# Shaping a nanobody for a carboxymuconolactone decarboxylase family protein

How does a binder cover an oily surface when charged groups lie right beside it? This site on a carboxymuconolactone decarboxylase family protein mixes nonpolar side chains on helices with arginines and polar loops. Burying the former is generally favorable, but taking water away from a charge carries a cost.

Every structure and binding effect described here is computed, and however reasonable it looks, none has been measured.

Target sequence: MSQVELLTAEQAPLLAQPFYARGDPGPIVRALAHVPELMEPALSFIAAAFGPSQLDSRLKEIVVLRVSAANRCHYCIETHTGVAQRMCFSAEEIAALRREAPPPSAWGDVEHALLAFSDALSDHPDKATASLRPLFGEAEIVELVTVGSATIMLNRFATSLGLPA

Starting nanobody: QVQLVQSGGGLVQAGGSLRLSCAASVRIRNLILMGWYRQAPGKQRELVADIDDGGRKKYADSGKGRFTISRDNAKNTVYLQMNRLKPEDTAVYYCHALRYYYYLDEAWGQGTQVTVSS

Structure prediction before any mutation:
């Protein structure tokens, strides 16, 4: 199903080998290994965008999973469902983020703003931050847009290459 | 890459307490979550407790009310305080961490034996 061979450690060029040091690094890394010059910049950017920062990782994971669901990226939906399960999201919350159920009644303004942002970002980027402005400072808004945009990039990458979940 | 070094554990009588420690080779503020799993002989490895970077905690039913997870960012260490221990808590306990590094990156500690005698 993948549109390119997902390189094994034996197949990957020498420059890619550090990314295989701990076993199978997964489909994104195995696909990027075709273009080893892109691996470090791309993976470092993703790590900086998605990792812990002044924004709570829970808020970032809301955006990542919800954007992925809006774009119907199967690989990203399944991967980030797993992350959310481990990050203390309930089954009800995960179903909502996957767009399979309505938002939980316990969610407040912050969660609703993140859903509205995530749902709008791909098709209406010029209007997507409206929900965030009452609740977040400018640095936080820039970071949330960065997280959402990195997610869209990964959604397009994974979907166009047919990466398996 | 991330190395997790465990300490604590050992033999304790039922009703006793132990504190497990797990020190990380990277700043734990850079980890999405850390936690503890356990594996008794002949059983599957199971979650005991997780703590995420925001301080939210998750406990498995088996230790709920008896076990407390905590972290000390200055010491790069996560702790599991286990109180009112029972023989069924006997297992090898594993520290676990998750981060974004080369996308998703997991690490496990070496394991420590906890034995609860009746």
């Amino acid at each position: 199903m993948s549109q390119v061979e997902l390189l094994t450690a034996e197949q990957a060029p020498l420059l890619a080998q550090p990314f295989y040091a701990r076993g199978d690094p997964g489909p994104i890394v195995r696909a990027l290994a075709h273009v080893p010059e892109l691996m470090e910049p791309a993976l470092s950017f993703i790590a900086a965008a998605f990792g812990p920062s002044q924004l709570d990782s829970r808020l970032k994971e809301i955006v990542v999973l919800r954007v992925s669901a809006a774009n119907r990226c199967h690989y990203c939906i399944e991967t980030h469902t797993g992350v959310a399960q481990r990050m203390c999201f309930s089954a009800e919350e995960i179903a909502a983020l996957r767009r399979e159920a309505p938002p939980p009644s316990a969610w407040g303004d912050v969660e609703h703003a993140l859903l509205a942002f995530s749902d709008a970002l791909s098709d209406h980027p010029d209007k997507a931050t409206a929900s965030l402005r009452p609740l977040f400072g400018e640095a936080e808004i820039v970071e949330l847009v960065t997280v959402g945009s990195a997610t869209i990039m990964l959604n397009r990458f994974a979907t166009s290459l047919g990466l398996p979940a | 890459q991330v190395q997790l070094v465990q300490s604590g554990g050992g033999l304790v009588q039922a009703g006793g307490s132990l504190r497990l420690s797990c020190a990380a080779s990277v700043r734990i503020r850079n980890l999405i979550l850390m936690g503890w799993y356990r594996q008794a002989p002949g059983k599957q490895r199971e979650l005991v407790a997780d703590i995420d970077d925001g301080g939210r905690k998750k406990y498995a039913d088996s230790g709920k009310g008896r076990f407390t997870i905590s972290r000390d960012n200055a010491k790069n260490t996560v702790y599991l305080q286990m109180n009112r221990l029972k023989p069924e808590d006997t297992a090898v306990y594993y520290c676990h961490a998750l981060r974004y590094y080369y996308y998703l990156d997991e690490a496990w500690g070496q394991g420590t034996q906890v034995t609860v005698s009746s």

Numbering runs sequentially along each chain, without an antibody scheme. Each candidate is built on the current lead, the best design so far, and compared with it.

## 1. E106P

Should we expect E106P to boost binding? No, expect a steep decline. In the binder's CDR3, E106 forms a salt bridge with target R86 and a backbone hydrogen bond with target R22. Proline has neither a charge nor a backbone NH, and it restricts the loop's shape. Any of these could matter, but the candidate cannot be placed reliably on the target, so its contacts are unknown. We keep the starting design.

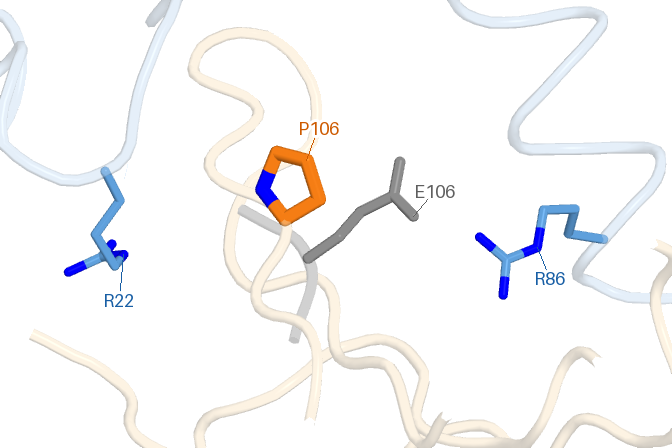
E106P is shown near target R22 and R86, with the old side chain gray, the new one orange and target residues blue. Here and below, any dashes link polar atoms that lie close in one sampled model; the text follows the consensus of the predictions, so the two can differ.

## 2. D52S

Is D52S expected to increase affinity? Yes, an increase is expected. D52 in CDR2 only grazes target M87, whereas serine hydrogen-bonds to target D56. A neutral hydroxyl plausibly suits that acidic neighbor better than another carboxylate does.

The whole pose also shifts, so the benefit may be spread out. Binder L47 meets target C88 and binder D50 pairs with target R58, while binder R56 loses its salt bridge to target D56. The swap carries forward.

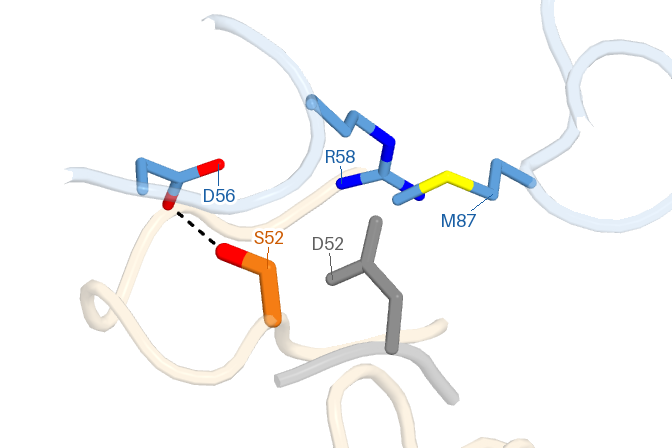
D52S is shown with target D56, R58 and M87.

## 3. L33I

Would the L33I variant bind less well than the current lead? Yes, it is predicted to. This CDR1 position rests against target M87 with either side chain. Elsewhere, binder R56 regains its salt bridge, but binder Y101 and Y102 lose contact with target A47 and V29, respectively. Isoleucine branches closer to the backbone and may nudge CDR3 in this setting, though the local contact explains little. The lead keeps its leucine.

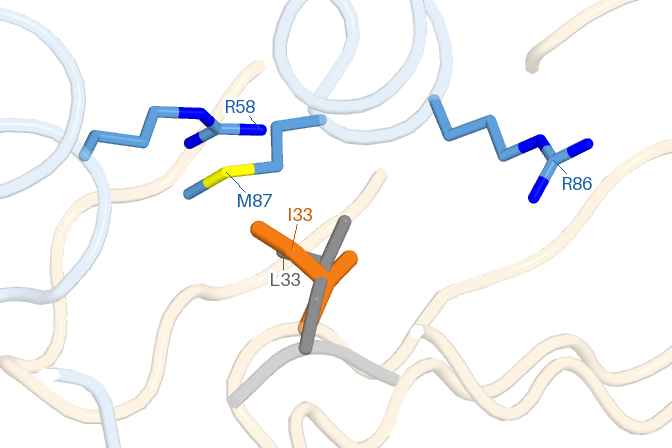
L33I is shown with target R58, R86 and M87.

## 4. R56S

What does R56S do to binding strength? Predicted strength increases. In the current lead, this CDR2 arginine lies against target D56 without forming a salt bridge. Serine makes hydrogen bonds, including backbone ones, to target D56 and R58. Removing a long, positive side chain from the vicinity of target R58 may also help. R56S joins D52S in the lead.

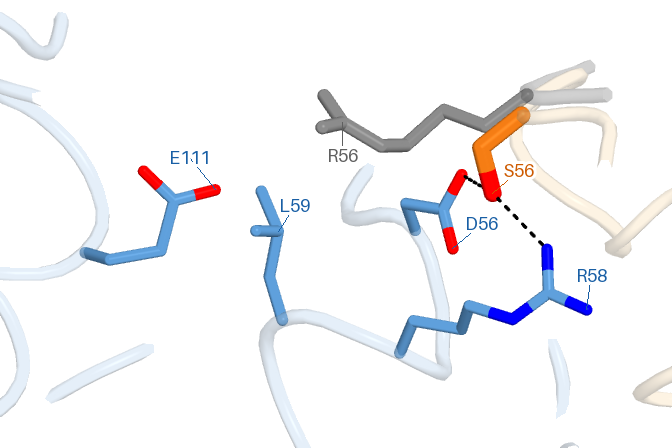
R56S is shown with target D56, R58, L59 and E111.

## 5. Y102M

Should we expect a boost from Y102M? No, a decline is likely. The CDR3 tyrosine spans target F19, V29 and L43, and methionine keeps only F19. A flexible chain seems to cover this nonpolar patch less well than the ring. New contacts elsewhere, including a salt bridge from binder K58 to target E93, apparently fail to compensate. We drop the swap.

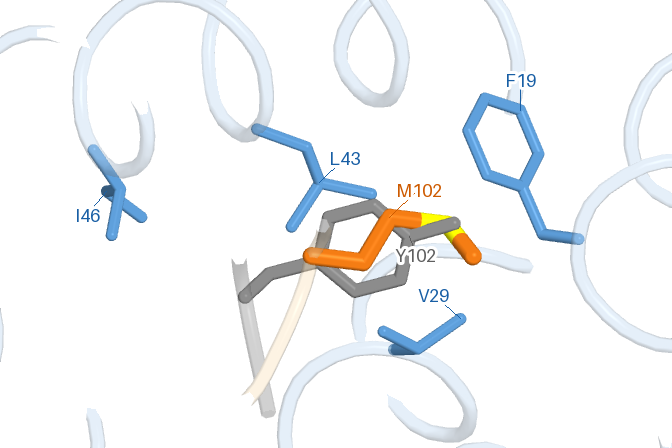
Y102M is shown with target F19, V29, L43 and I46.

## 6. L104A

Is L104A expected to raise affinity? No, essentially no change is expected. L104 in CDR3 sits against target V83 and R86, which alanine scarcely reaches, and binder L33 also loses target M87. The contacts do not explain why this costs so little, a reminder that touching the target need not mean contributing much. The current lead stands.

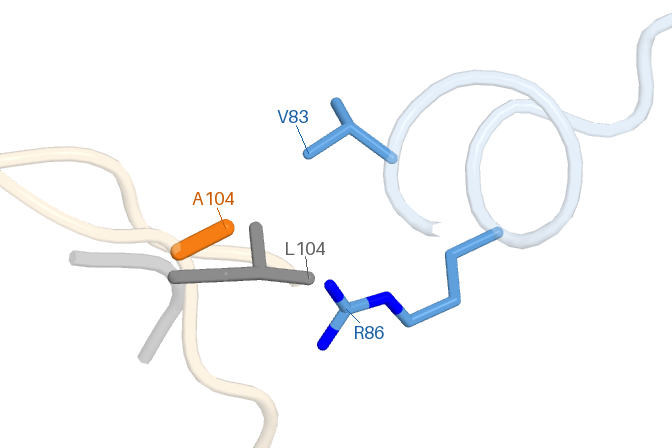
L104A is shown with target V83 and R86.

## 7. D50I

Would D50I bind less well than the current lead? No, it is predicted to bind better. This CDR2 position trades a salt bridge with target R58 for packing against target M87. A salt bridge must repay the cost of dehydrating its charges, so a nonpolar contact with methionine may be the better bargain.

Meanwhile, binder Y100 gains contact with target A47 and binder Y102 hydrogen-bonds to target E40, although binder S56 gives up its bonds to target D56. We carry D50I forward.

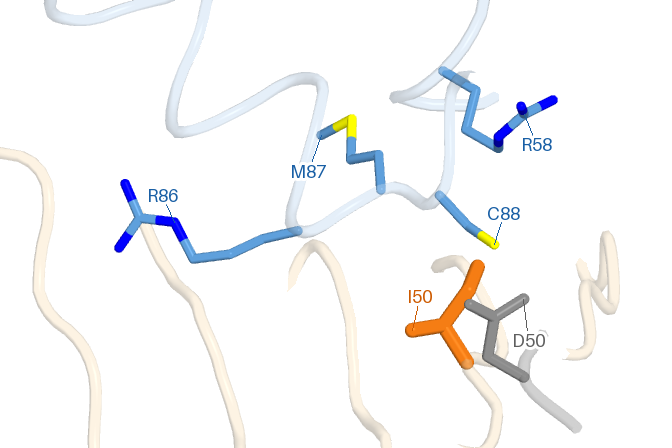
D50I is shown with target R58, R86, M87 and C88.

## 8. Y100P

How does Y100P affect binding strength? Computed strength falls sharply. Y100 in CDR3 lies against target A47 and F50, while proline touches target P52 instead. Binder I50 also slips from target M87 to C88. Losing the aromatic surface and constraining the backbone are both plausible causes, and this swap cannot separate them. Tyrosine stays.

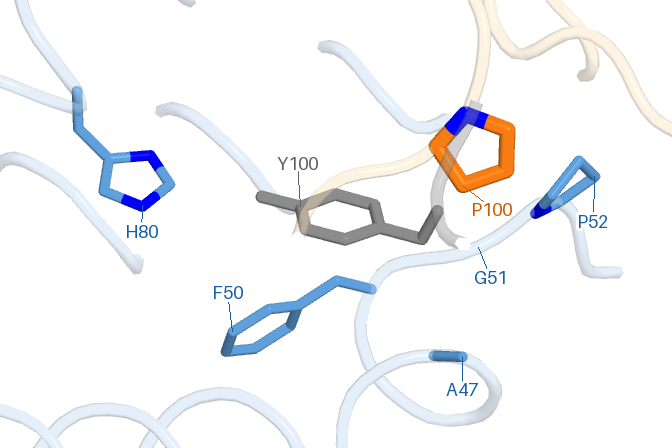
Y100P is shown with target A47, F50, G51, P52 and H80.

## 9. L31F/L33I

Should we expect L31F/L33I to boost binding? Yes, a boost is predicted. Little changes at these CDR1 positions: residue 31 skims target P52 before and after, and residue 33 keeps target M87 while losing R86. Elsewhere, binder I32, L98 and Y100 gain contacts with target M87, V83 and I46, respectively, and binder Y102 lets go of target E40 and L43.

Recall that L33I alone lowers predicted binding in an earlier lead. Both its partner swap and the background differ now, so neither swap can take the credit. Both enter the lead.

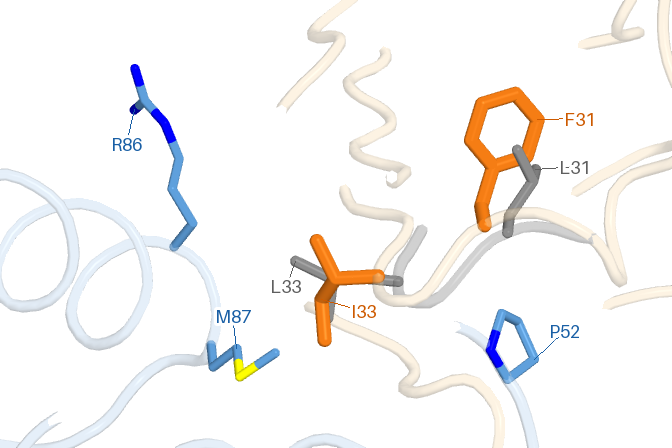
L31F/L33I is shown with target P52, R86 and M87.

## 10. N30R/Y102G

Is N30R/Y102G expected to increase affinity? No, expected affinity stays about level. Position 30 in CDR1 hardly reaches target P52 either way. In CDR3, glycine gives up the tyrosine's packing on target F19 and its backbone hydrogen bond to target R22.

Binder Y101 takes over contact with F19, which may cushion the loss. The ring also covers less here than in the lead used for Y102M, although the paired swaps could mask each other. Neither is kept.

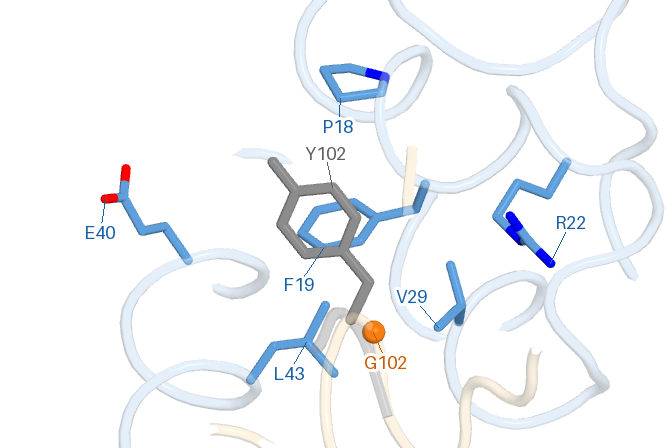
Y102G is shown with target residues including F19, R22, V29 and L43.

## 11. S56E

Would S56E weaken binding relative to the current lead? No, it is modelled to bind about as well. By now this CDR2 serine only brushes target D56 and R58. Glutamate forms a salt bridge with that arginine but also approaches the aspartate, so attraction and repulsion may cancel. Serine remains.

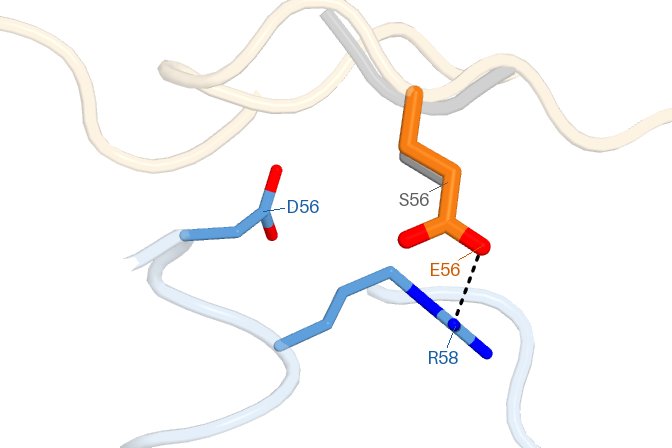
S56E is shown with target D56 and R58.

## 12. D53L

What is the impact of D53L on binding strength? Predicted strength drops greatly. D53 in CDR2 nestles against target P52 and S57, hydrogen-bonding to both the backbone and the side chain of that serine. Leucine cannot make those bonds and retains only P52. The bonds seem worth more than relief from the nearby negative charge of target D56. We discard the swap.

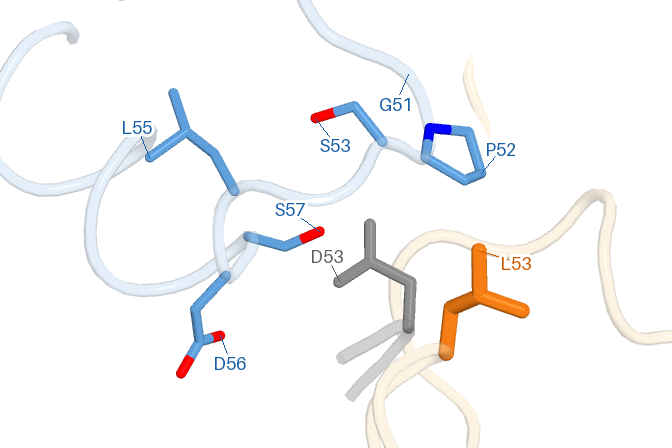
D53L is shown with target residues including P52, D56 and S57.

## 13. I33P

Should we expect I33P to strengthen binding? No, expect a large decline. I33 in CDR1 presses against target M87, whereas proline makes only glancing contact with target R86 and M87. Binder Y100 also loses target I46. Beyond the lost packing, proline may distort the backbone that supports neighboring residues. The lead is unchanged.

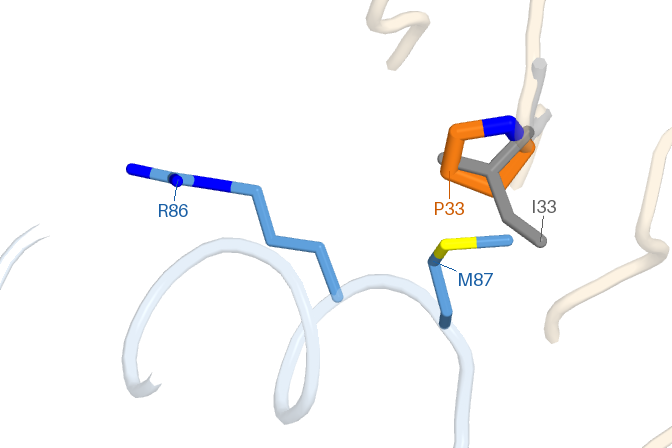
I33P is shown with target R86 and M87.

## 14. D53I/D105W

Is D53I/D105W expected to improve affinity? No, a large decrease is expected. Isoleucine in CDR2 keeps target P52 but loses the hydrogen bonds to target S57. Tryptophan in CDR3 still leans on target R22, without the aspartate's salt bridge. D53L makes position 53 a reasonable suspect, but we cannot divide the loss between the swaps. Neither carries forward.

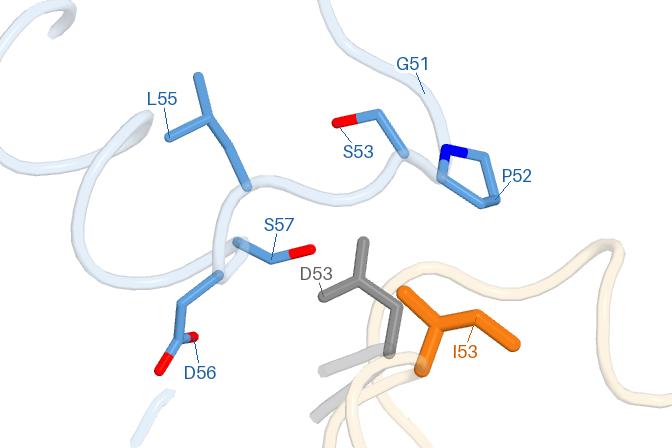
D53I is shown with target residues including P52, D56 and S57.

## 15. D53E

Would D53E bind less well than the current lead? Yes, weaker binding is predicted. Glutamate preserves the charge at this CDR2 position and still touches target P52, yet the hydrogen bonds to target S57 disappear. Its extra methylene probably puts the carboxylate out of register, suggesting that reach matters as well as charge. We retain aspartate.

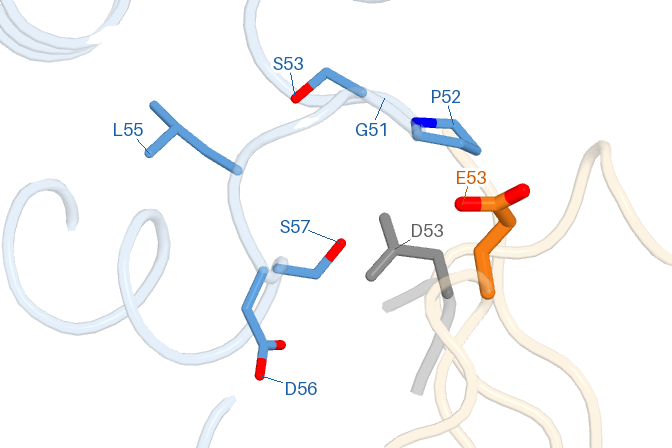
D53E is shown with target residues including P52, D56 and S57.

## What does this target want from a binder?

The best design is candidate 9, which carries L31F/L33I/D50I/D52S/R56S. It is predicted to bind far better than the starting nanobody, and its interface is modelled with confidence.

Final sequence: QVQLVQSGGGLVQAGGSLRLSCAASVRIRNFIIMGWYRQAPGKQRELVAIISDGGSKKYADSGKGRFTISRDNAKNTVYLQMNRLKPEDTAVYYCHALRYYYYLDEAWGQGTQVTVSS

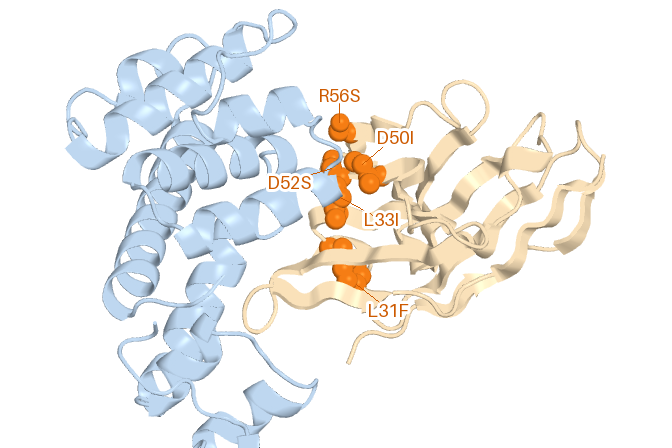
The final complex is shown with the target pale blue, the binder pale orange and side chains that differ from the start as orange spheres.

Along the target's polar stretch, the predictions favor short side chains: binder D53 bonding to target S57, binder S52 bonding to target D56, and serine over arginine at binder position 56, where glutamate is also tolerated. Around target M87, they favor nonpolar packing, supplied by binder I32, I33 and I50.

In CDR3, they favor keeping aromatic Y100 against target I46, A47 and F50, and acidic E106 beside target R86. Binder D105 pairs with target R22, though its value is never tested alone. Binder L104 tolerates trimming, while the worth of binder Y102 appears to depend on context.

The predictions argue against proline at binder positions 33, 100 and 106, and against making binder D53 longer or nonpolar.